# Designing a nanobody against the arsenical resistance repressor: a review of the interface

The target is the arsenical resistance operon repressor from Pseudomonadota, a protein that lets go of DNA when it senses arsenic. The site considered here poses a mixed chemical problem. One helix presents R53, A56, Q57, R59 and Q60, so positive charge and polar amides sit beside a small nonpolar residue. Nearby strands add L65, D66, R68, E69 and R76, while loops contribute M7, L8, H78 and P79. A binder has to satisfy charge in one place and fill greasy or flat surface a few residues away.

The target sequence is: MYSEGTMLDTLTFLKCLAEPTRLNAMLLLQQEGELCVCELTEALGESQPKVSRHLAQLRQCGLLLDSREGQWVYYRLHPELPAWAQGLLREAGLGGNAALAAAKAALGAMANRPGKRCC

The binder is a nanobody, which meets its target mainly through three loops, CDR1, CDR2 and CDR3. Its starting sequence is: QVQLVESGGGLVQAGGTLKLSCAASGSISNIGYMAWYRQAPGKQRELVASIGIYGLAYYADSVKGRFTISKDNAENTLYLRMNSLKPEDTAVYYCKADELVDDRYYEYWGQGTQVTVSS

Predicted structure:
């Protein structure tokens, strides 16, 4: 649900995605639904501090939510992202992205997947 | 160092209203994302409402239409107006804030304020 005083516009959305780690994190979350920070770190091939910082930036943009389960933190796309934003993200995922393909392969090779959701 | 102090909790009858405040203080550079969480006895801490730097708000389904989140950027204060309170809303309510400084990300949590809704 959006605040009445501010709306997500196209330029803001694109600016928030204009970084490889943030773009691929969003694309992975769109395809996987929900991932924890260690899954994102392994998939994206970046350090955990860098991944966590980019996730925080996406959260500040209003694009991600976190949920807590015991000591684990999981991330998902904001459930009320407008249809145009979801469409733009979906189309961006179709454009051929070797890093995204590598990230999906790394995610699939992780121990405890597909059973456990977090490390 | 950032400190978050919640206030406004208390005992209220079902159907009542409370307004929670969370004041951020200390060496605040740029706090963009703030949220309210709650934890009932024996339950996981859950996200109740959040607001990002562009004002995009999120509400958990259980509180939509009853709770309103807002942020005063000049005072670095987060609010949660809770209307039509139910016994199921009884919990300790926590304020959370994210801070991005240089290449680092920090999470800050308040100590919590008790909300008790009697039938």
């Amino acid at each position: 649900m959006y605040s009445e005083g501010t709306m997500l516009d196209t330029l803001t959305f694109l600016k928030c995605l204009a970084e490889p780690t943030r773009l691929n994190a969003m694309l992975l979350l769109q395809q996987e639904g929900e991932l924890c920070v260690c899954e994102l770190t392994e998939a994206l091939g970046e350090s955990q501090p860098k991944v966590s910082r980019h996730l925080a930036q996406l959260r500040q943009c209003g694009l991600l939510l976190d949920s807590r389960e015991g000591q684990w933190v999981y991330y998902r796309l904001h459930p009320e992202l407008p249809a145009w934003a979801q469409g733009l993200l979906r189309e961006a995922g179709l454009g051929g992205n070797a890093a995204l393909a590598a990230a999906k392969a790394a995610l699939g090779a992780m121990a405890n997947r597909p059973g456990k959701r977090c490390c | 160092q950032v400190q978050l102090v919640e206030s406004g909790g208390g005992l209220v009858q079902a159907g009542g209203t409370l307004k929670l405040s969370c004041a951020a203080s200390g060496s605040i550079s740029n706090i963009g994302y703030m949220a309210w969480y709650r934890q009932a006895p024996g339950k996981q801490r859950e996200l109740v409402a959040s607001i990002g730097i562009y004002g995009l708000a999120y509400y958990a389904d259980s509180v939509k239409g009853r709770f309103t989140i807002s942020k005063d950027n000049a005072e670095n204060t987060l609010y949660l107006r809770m209307n039509s309170l139910k016994p199921e809303d009884t919990a300790v309510y926590y304020c959370k804030a994210d801070e991005l400084v240089d290449d680092r990300y920090y999470e800050y949590w308040g100590q919590g304020t008790q909300v008790t809704v009697s039938s």

Binder residues are numbered sequentially along this chain, not by an antibody scheme. All structures here are computed models, and whether a replacement helps, hurts or leaves binding unchanged is likewise a computed judgment, not a measurement.

## 1. D98E

Replacing D98 in CDR3 with glutamate is computed to be unfavorable. The charge stays and the side chain grows by one carbon. Neither the starting design nor the variant gives a reliable modelled pose, so no contacts can explain the result. The starting design remains the running best.

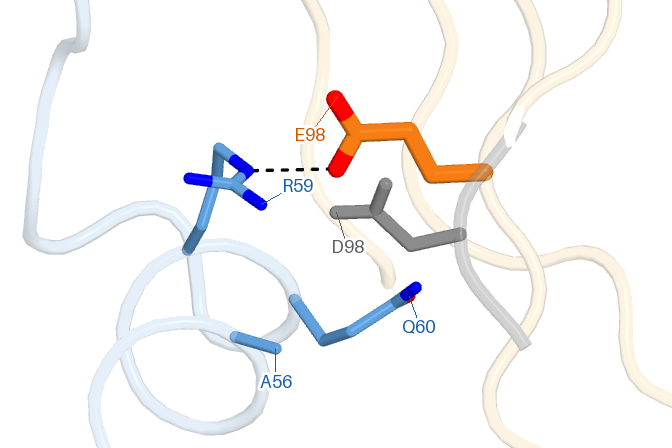
Close-up of D98E, with the old side chain in gray, the new one in orange and target residues A56, R59 and Q60 in blue. The close-ups each come from a single predicted structure, whose polar contacts are dashed; only those that persist from model to model count as bonds in the text.

## 2. I53Q

I53, in CDR2, becomes glutamine, and the design scores above the running best. The starting model offers no dependable contacts for I53. In the new one, Q53 lies against the target's Q60 and hydrogen-bonds to it, with a further hydrogen bond between the two backbones. A polar amide probably suits Q60 better than a purely greasy side chain does. I53Q is carried forward.

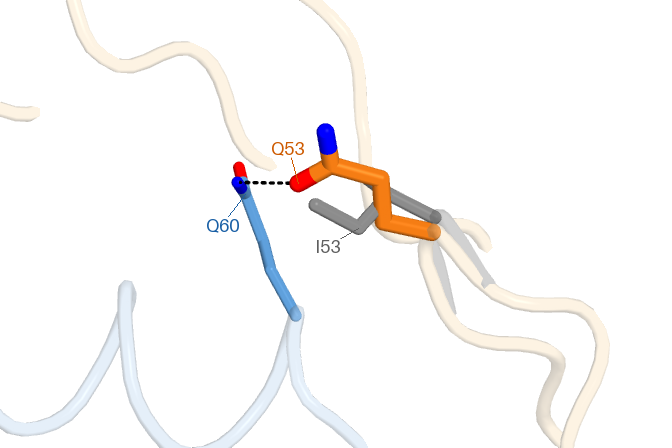
Close-up of I53Q beside target residue Q60.

## 3. Y33E + A57T

This step pairs Y33E in CDR1 with A57T in CDR2, and the modelled interaction gets much weaker. In the running best, Y33 rests against the target's R59 and Q60, while A57 is only marginally near M1, Y2, S3 and H78. The variant has no trustworthy pose. Losing the aromatic ring at 33 may contribute, but the pair cannot be separated. The running best stands.

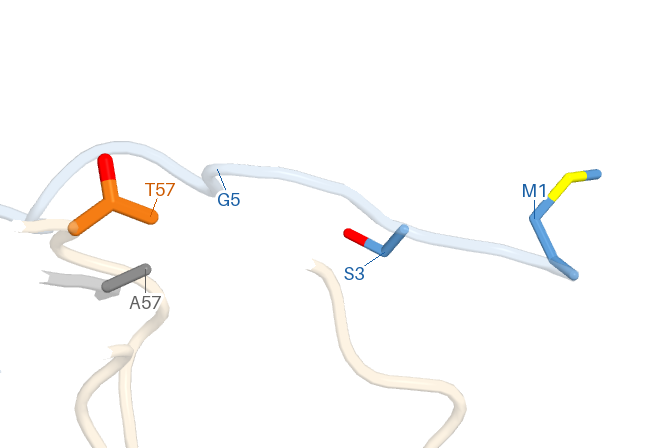
Close-up of A57T, with target residues M1, S3 and G5.

## 4. D98E

The first replacement returns, now on the background containing Q53, and it scores far below the running best. Here the old contact is visible: D98 forms a salt bridge with the target's R59. Glutamate keeps the negative charge, yet the variant yields no reliable pose. The inference is that charge alone is not enough and that the shorter side chain fits better. D98 is retained.

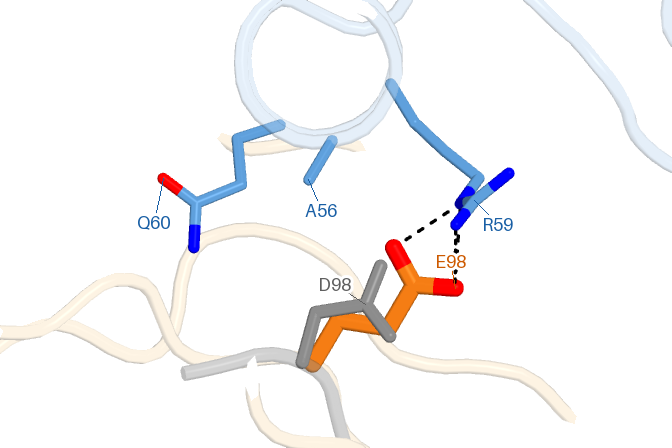
Close-up of D98E, with target residues A56, R59 and Q60.

## 5. Y33Q + D98E

Y33Q and D98E together are computed to be strongly unfavorable. Y33 gives up its aromatic ring for an amide, and D98 is lengthened as before. The running best has Y33 against R59 and Q60 and D98 paired with R59; the variant has no pose from which to read replacements for those contacts. D98E is already costly alone on this background, so the added effect of Y33Q stays unknown. Neither is kept.

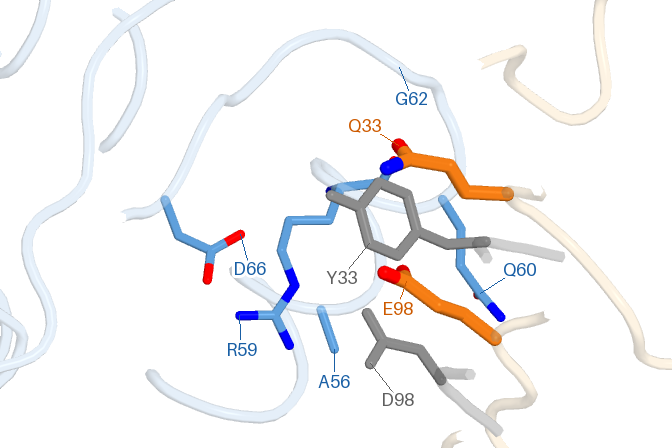
Close-up of Y33Q and D98E, with target residues including A56, R59, Q60 and D66.

## 6. G32S + D98N

With G32S in CDR1 and D98N in CDR3, the modelled interaction again weakens greatly. G32 has only a slight contact with the target's Q60, whereas D98 holds the salt bridge to R59. Asparagine is close to aspartate in size but carries no charge, so it cannot form that salt bridge. This is a likely part of the loss, although G32S is not isolated. The running best is unchanged.

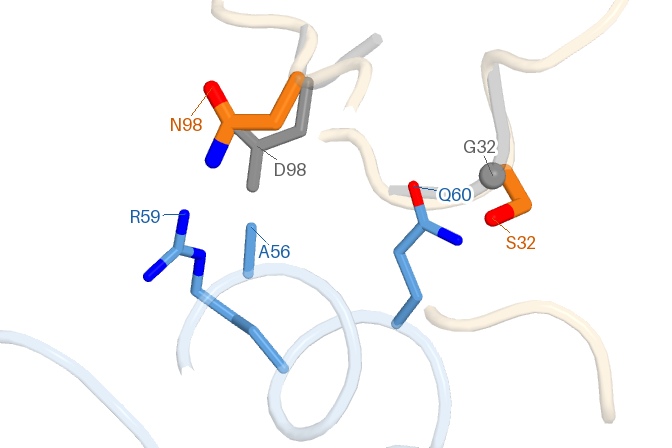
Close-up of D98N and G32S laid onto the earlier design's pose, with target residues A56, R59 and Q60.

## 7. N30M

N30, in CDR1, becomes methionine, and the result falls below the running best. N30 sits at the edge of the interface, with no more than a slight contact to the target's Q60. The variant lacks a reliable pose, and so small a contact does not explain the drop. N30 stays.

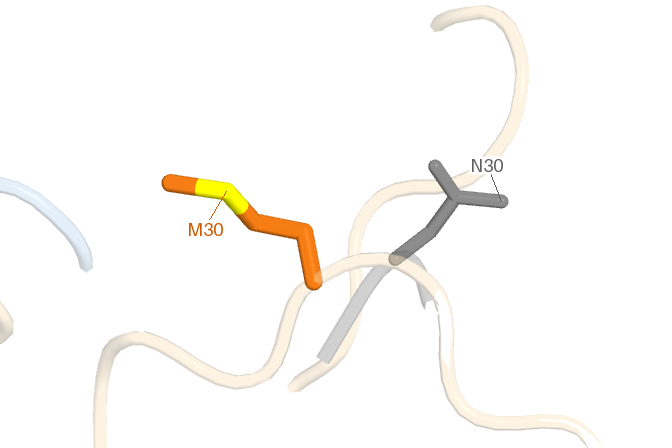
Close-up of N30M, where no target residue is near enough to be drawn.

## 8. Y54F

Y54F in CDR2 is computed to be unfavorable. This replacement removes only a hydroxyl group. Y54 lies against the target's T12 and C61, and the variant has no dependable pose for comparison. The hydroxyl seems to matter, but no hydrogen bond from it appears among the contacts, so its role is unclear. Tyrosine is kept.

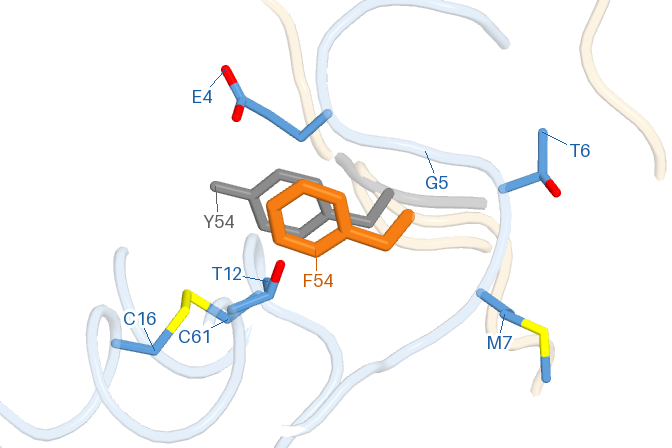
Close-up of Y54F, with target residues including M7, T12 and C61.

## 9. Y33L + R104E

Y33L in CDR1 and R104E in CDR3 together score far below the running best. Y33 covers R59 and Q60, while R104 only grazes the target's R53. The variant has no reliable pose. Leucine is greasy but not aromatic, and glutamate reverses the charge at 104; this step cannot say which matters. Both original residues stay.

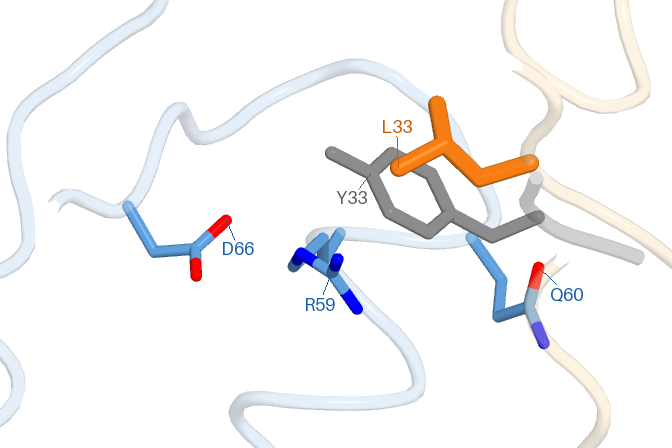
Close-up of Y33L, with target residues R59, Q60 and D66.

## 10. Y33L

Now Y33L is made alone, and the modelled interaction still becomes much weaker. The contact at stake is the same, the tyrosine against R59 and Q60, and again no trustworthy pose replaces it. Greasiness without an aromatic ring therefore appears insufficient here. Y33L is harmful by itself in the predictions, which leaves the effect of R104E unresolved. Y33 remains.

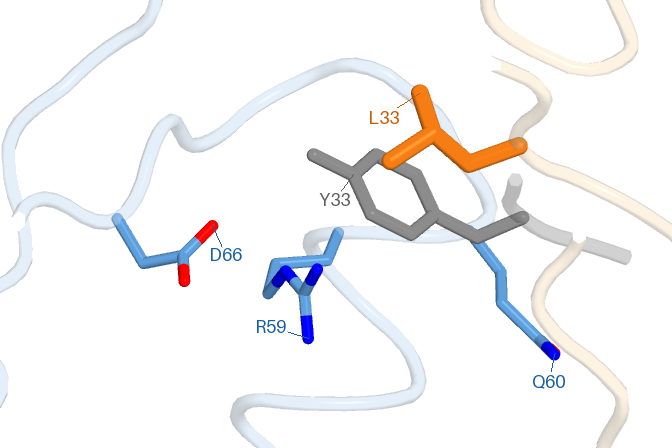
Close-up of Y33L by itself, with target residues R59, Q60 and D66.

## 11. Y58N + D103S

Y58N in CDR2 and D103S in CDR3 are jointly computed to be strongly unfavorable. Y58 touches the target's L65, H78 and P79 and hydrogen-bonds to R76; D103 makes only a slight contact with R53. Asparagine is much smaller and has no ring, so it probably cannot cover the same surface. Still, the two replacements are not separated, and the variant has no reliable pose. The running best holds.

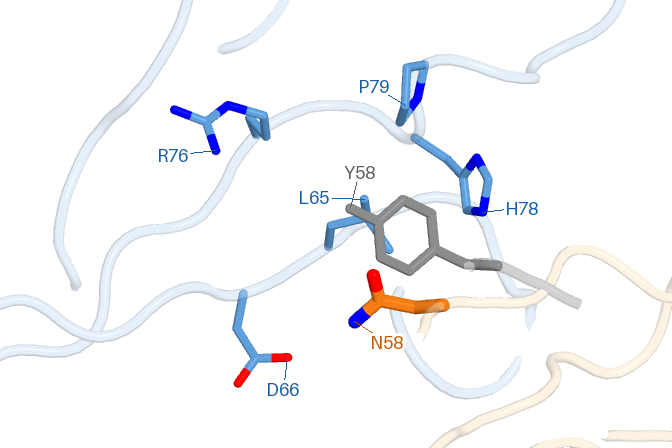
Close-up of Y58N, with target residues L65, D66, R76, H78 and P79.

## 12. L100Y

L100Y in CDR3 scores far below the running best. L100 nestles against the target's R53, A56, Q57 and Q60. Tyrosine is larger and more polar, and its model gives no dependable pose. A plausible reading is that this spot favors a compact greasy side chain over a bulky ring. L100 is retained.

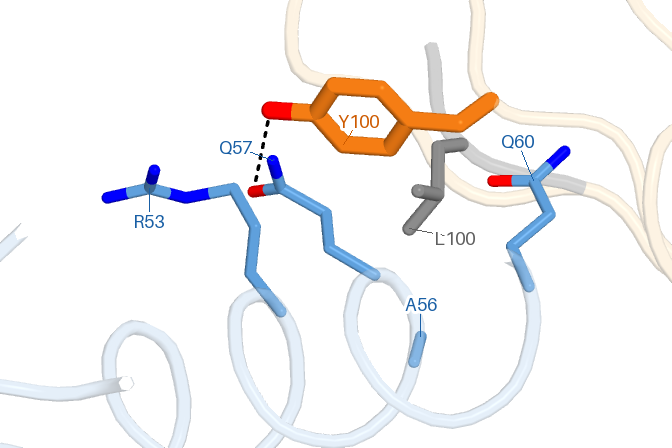
Close-up of L100Y, with target residues R53, A56, Q57 and Q60.

## 13. G52T

G52, in CDR2, becomes threonine, and the modelled interaction gets much stronger. Glycine only skims R59 and Q60, whereas T52 has a side chain that rests on Q60. Elsewhere, L56 gains contact with T6 and M7 but loses G62, the backbone of G55 hydrogen-bonds to S3, and Q53 loses its hydrogen bonds to Q60. The added contact at 52 may help outweigh those losses. G52T joins the running best.

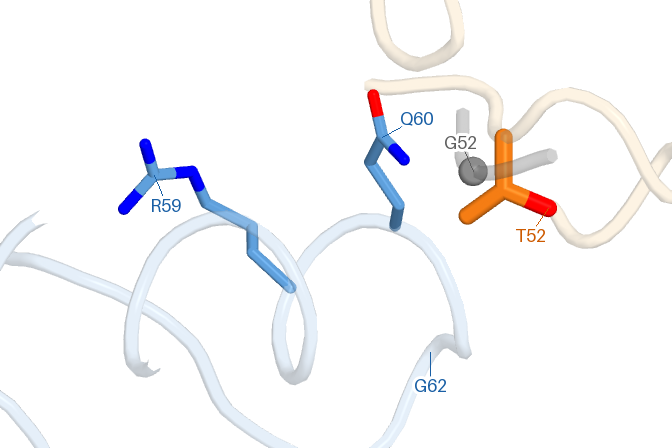
Close-up of G52T, with target residues R59, Q60 and G62.

## 14. L56I + A57I

Two neighboring CDR2 residues change together, L56I and A57I, and the design scores above the running best. L56 had touched Y2, T6, M7 and L8; I56 touches L8 and G62. A57 had rested on S3, while I57 makes a backbone hydrogen bond to H78. Y58 regains its hydrogen bond to R76, and G55 loses its bond to S3. The contacts are rearranged more than simply increased, and neither isoleucine can claim the gain alone. Both are carried forward.

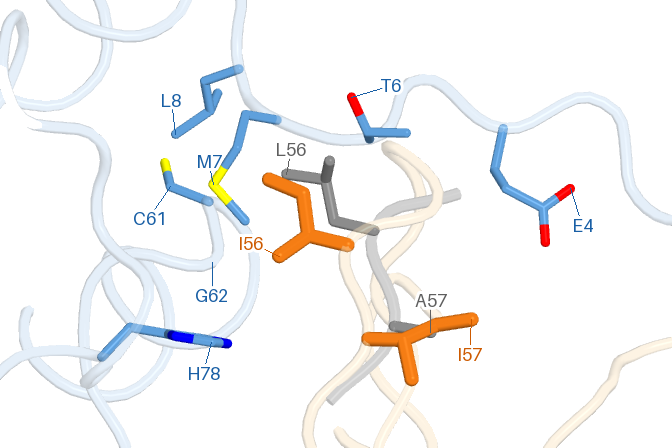
Close-up of L56I and A57I, with target residues including M7, L8, G62 and H78.

## 15. G32A

G32A in CDR1 is computed to be unfavorable, even though its contacts look richer. A32 settles against Q60, T52 gains a hydrogen bond to the backbone of Q60, and Q53 hydrogen-bonds to Q60 as well. The contacts do not explain the result; a cost elsewhere is possible but not visible. Glycine stays.

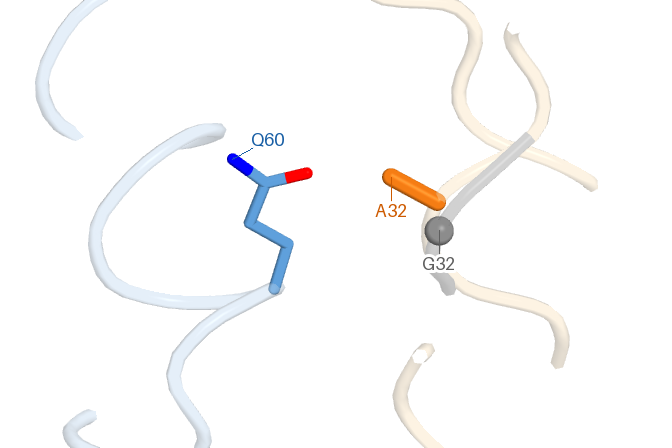
Close-up of G32A beside target residue Q60.

## 16. Y33I

At Y33, isoleucine scores far below the running best. In this background Y33 rests on R59, and the isoleucine variant has no reliable pose. As with leucine, a greasy side chain without a ring seems a poor substitute beside this arginine. Y33 is kept.

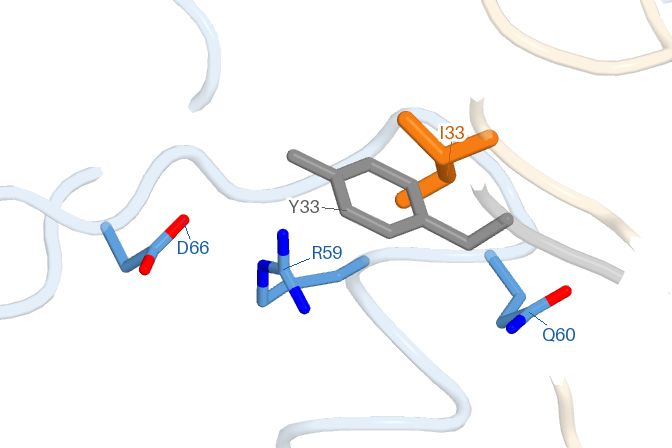
Close-up of Y33I, with target residues R59, Q60 and D66.

## 17. R104K

R104K in CDR3 leaves the predicted interaction essentially unchanged. Arginine and lysine both carry positive charge, and each makes only a slight contact with the target's R53. That fits a peripheral position where this conservative swap matters little. With nothing gained, R104 stays in the running best.

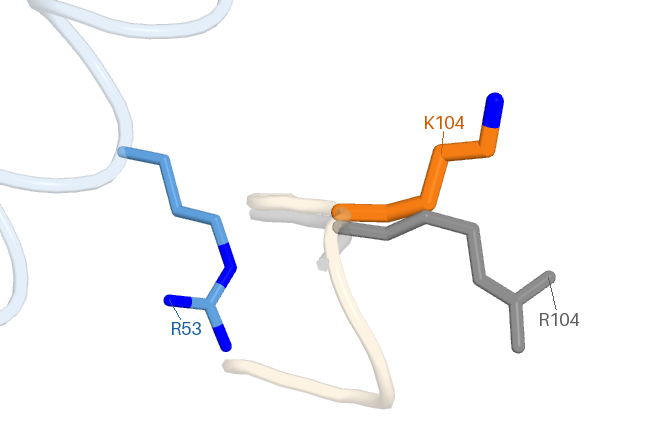
Close-up of R104K beside target residue R53.

## 18. Y33F + D103W

Y33F in CDR1 and D103W in CDR3 together weaken the modelled interaction. F33 keeps the ring and touches both R59 and Q60, while W103 gains a backbone hydrogen bond to R53. The listed contacts therefore do not account for the loss. The missing hydroxyl at 33 or the bulky tryptophan could be responsible, but the pair leaves this open. The running best is unchanged.

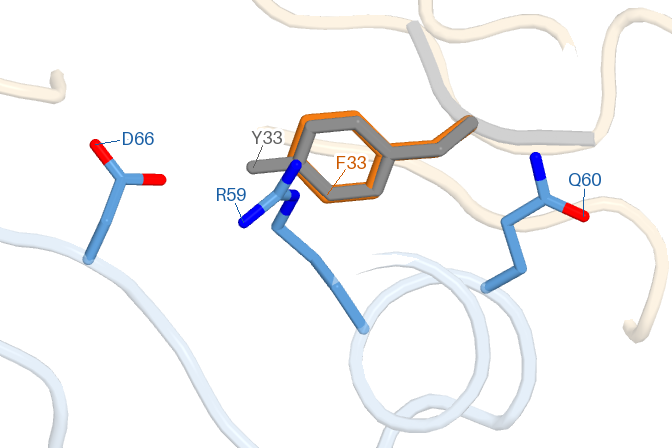
Close-up of Y33F, with target residues R59, Q60 and D66.

## 19. I57G + L100R

I57G in CDR2 and L100R in CDR3 are together computed to be strongly unfavorable. I57 makes a backbone hydrogen bond to H78, and L100 lies against A56 and Q57. Arginine brings positive charge to a helix already bearing R53 and R59, a likely handicap, but I57G may also contribute. The variant has no dependable pose. Neither replacement is kept.

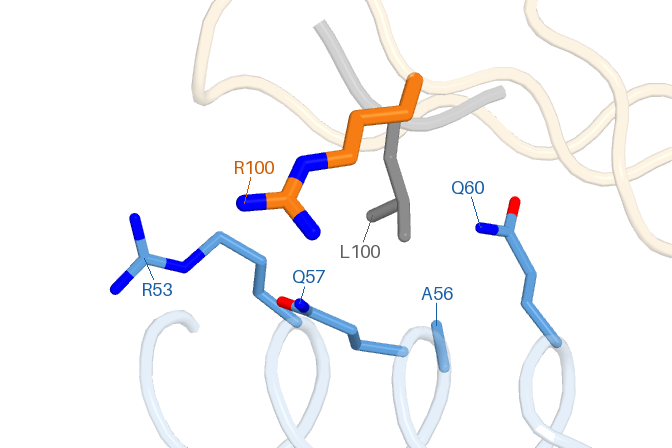
Close-up of L100R laid onto the earlier design's pose, with target residues R53, A56, Q57 and Q60.

## The resulting design

The overall best design carries I53Q, G52T, L56I and A57I, all in CDR2. It is predicted to be far better than the starting design, and its modelled interface is now a confident one. Its sequence is: QVQLVESGGGLVQAGGTLKLSCAASGSISNIGYMAWYRQAPGKQRELVASITQYGIIYYADSVKGRFTISKDNAENTLYLRMNSLKPEDTAVYYCKADELVDDRYYEYWGQGTQVTVSS

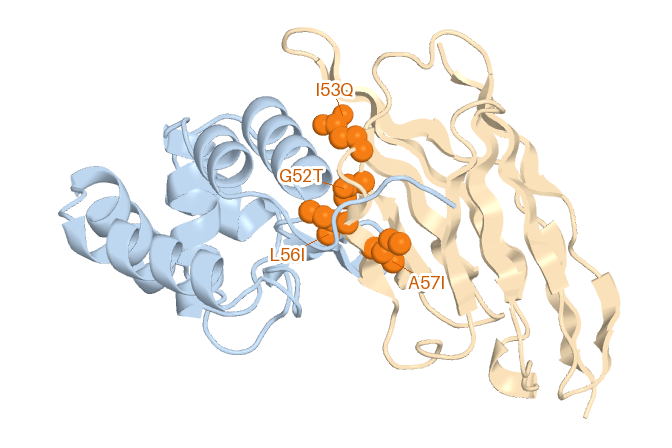
The whole final complex, with the target in pale blue, the binder in pale orange and the side chains that differ from the start as orange spheres.

## What this target wants from a binder

The predictions favor a short negative side chain facing R59. D98 fills that role, and both a longer acid and an uncharged amide fare badly there, the amide only in a paired test. Position 33, also beside R59, favors an aromatic residue: leucine and isoleucine each fail alone. Tyrosine is the safest choice, since phenylalanine was tried only alongside D103W.

Around Q60, the predictions favor threonine at 52 and glutamine at 53 over the original glycine and isoleucine. At 56 and 57, the isoleucine pair is favored, without showing which one matters more. Y54, against T12, Q60 and C61, is best left as tyrosine. Y58 spans L65, H78 and P79 and bonds to R76, so a large aromatic with a polar group looks suitable, though its replacement was never tested alone.

Beside A56 and Q57, position 100 favors leucine. Tyrosine is unfavorable there, and arginine is suspect but untested by itself. Other modelled contacts worth preserving are Y105 with S52, R53, A56 and R59, E107 with R68, and K64 with E80. K96 sits near R59 and R68 with like charge, an untested weak point.

More contact is not automatically better, as G32A shows, and a residue at the edge is not automatically free to change, as N30M shows. R104 tolerates lysine, but the separate effects of R104E and the changes at D103 remain unknown. The predictions favor keeping the charge pairing at R59 and the aromatic cover beside it, then refining CDR2 against Q60 and the neighboring loops.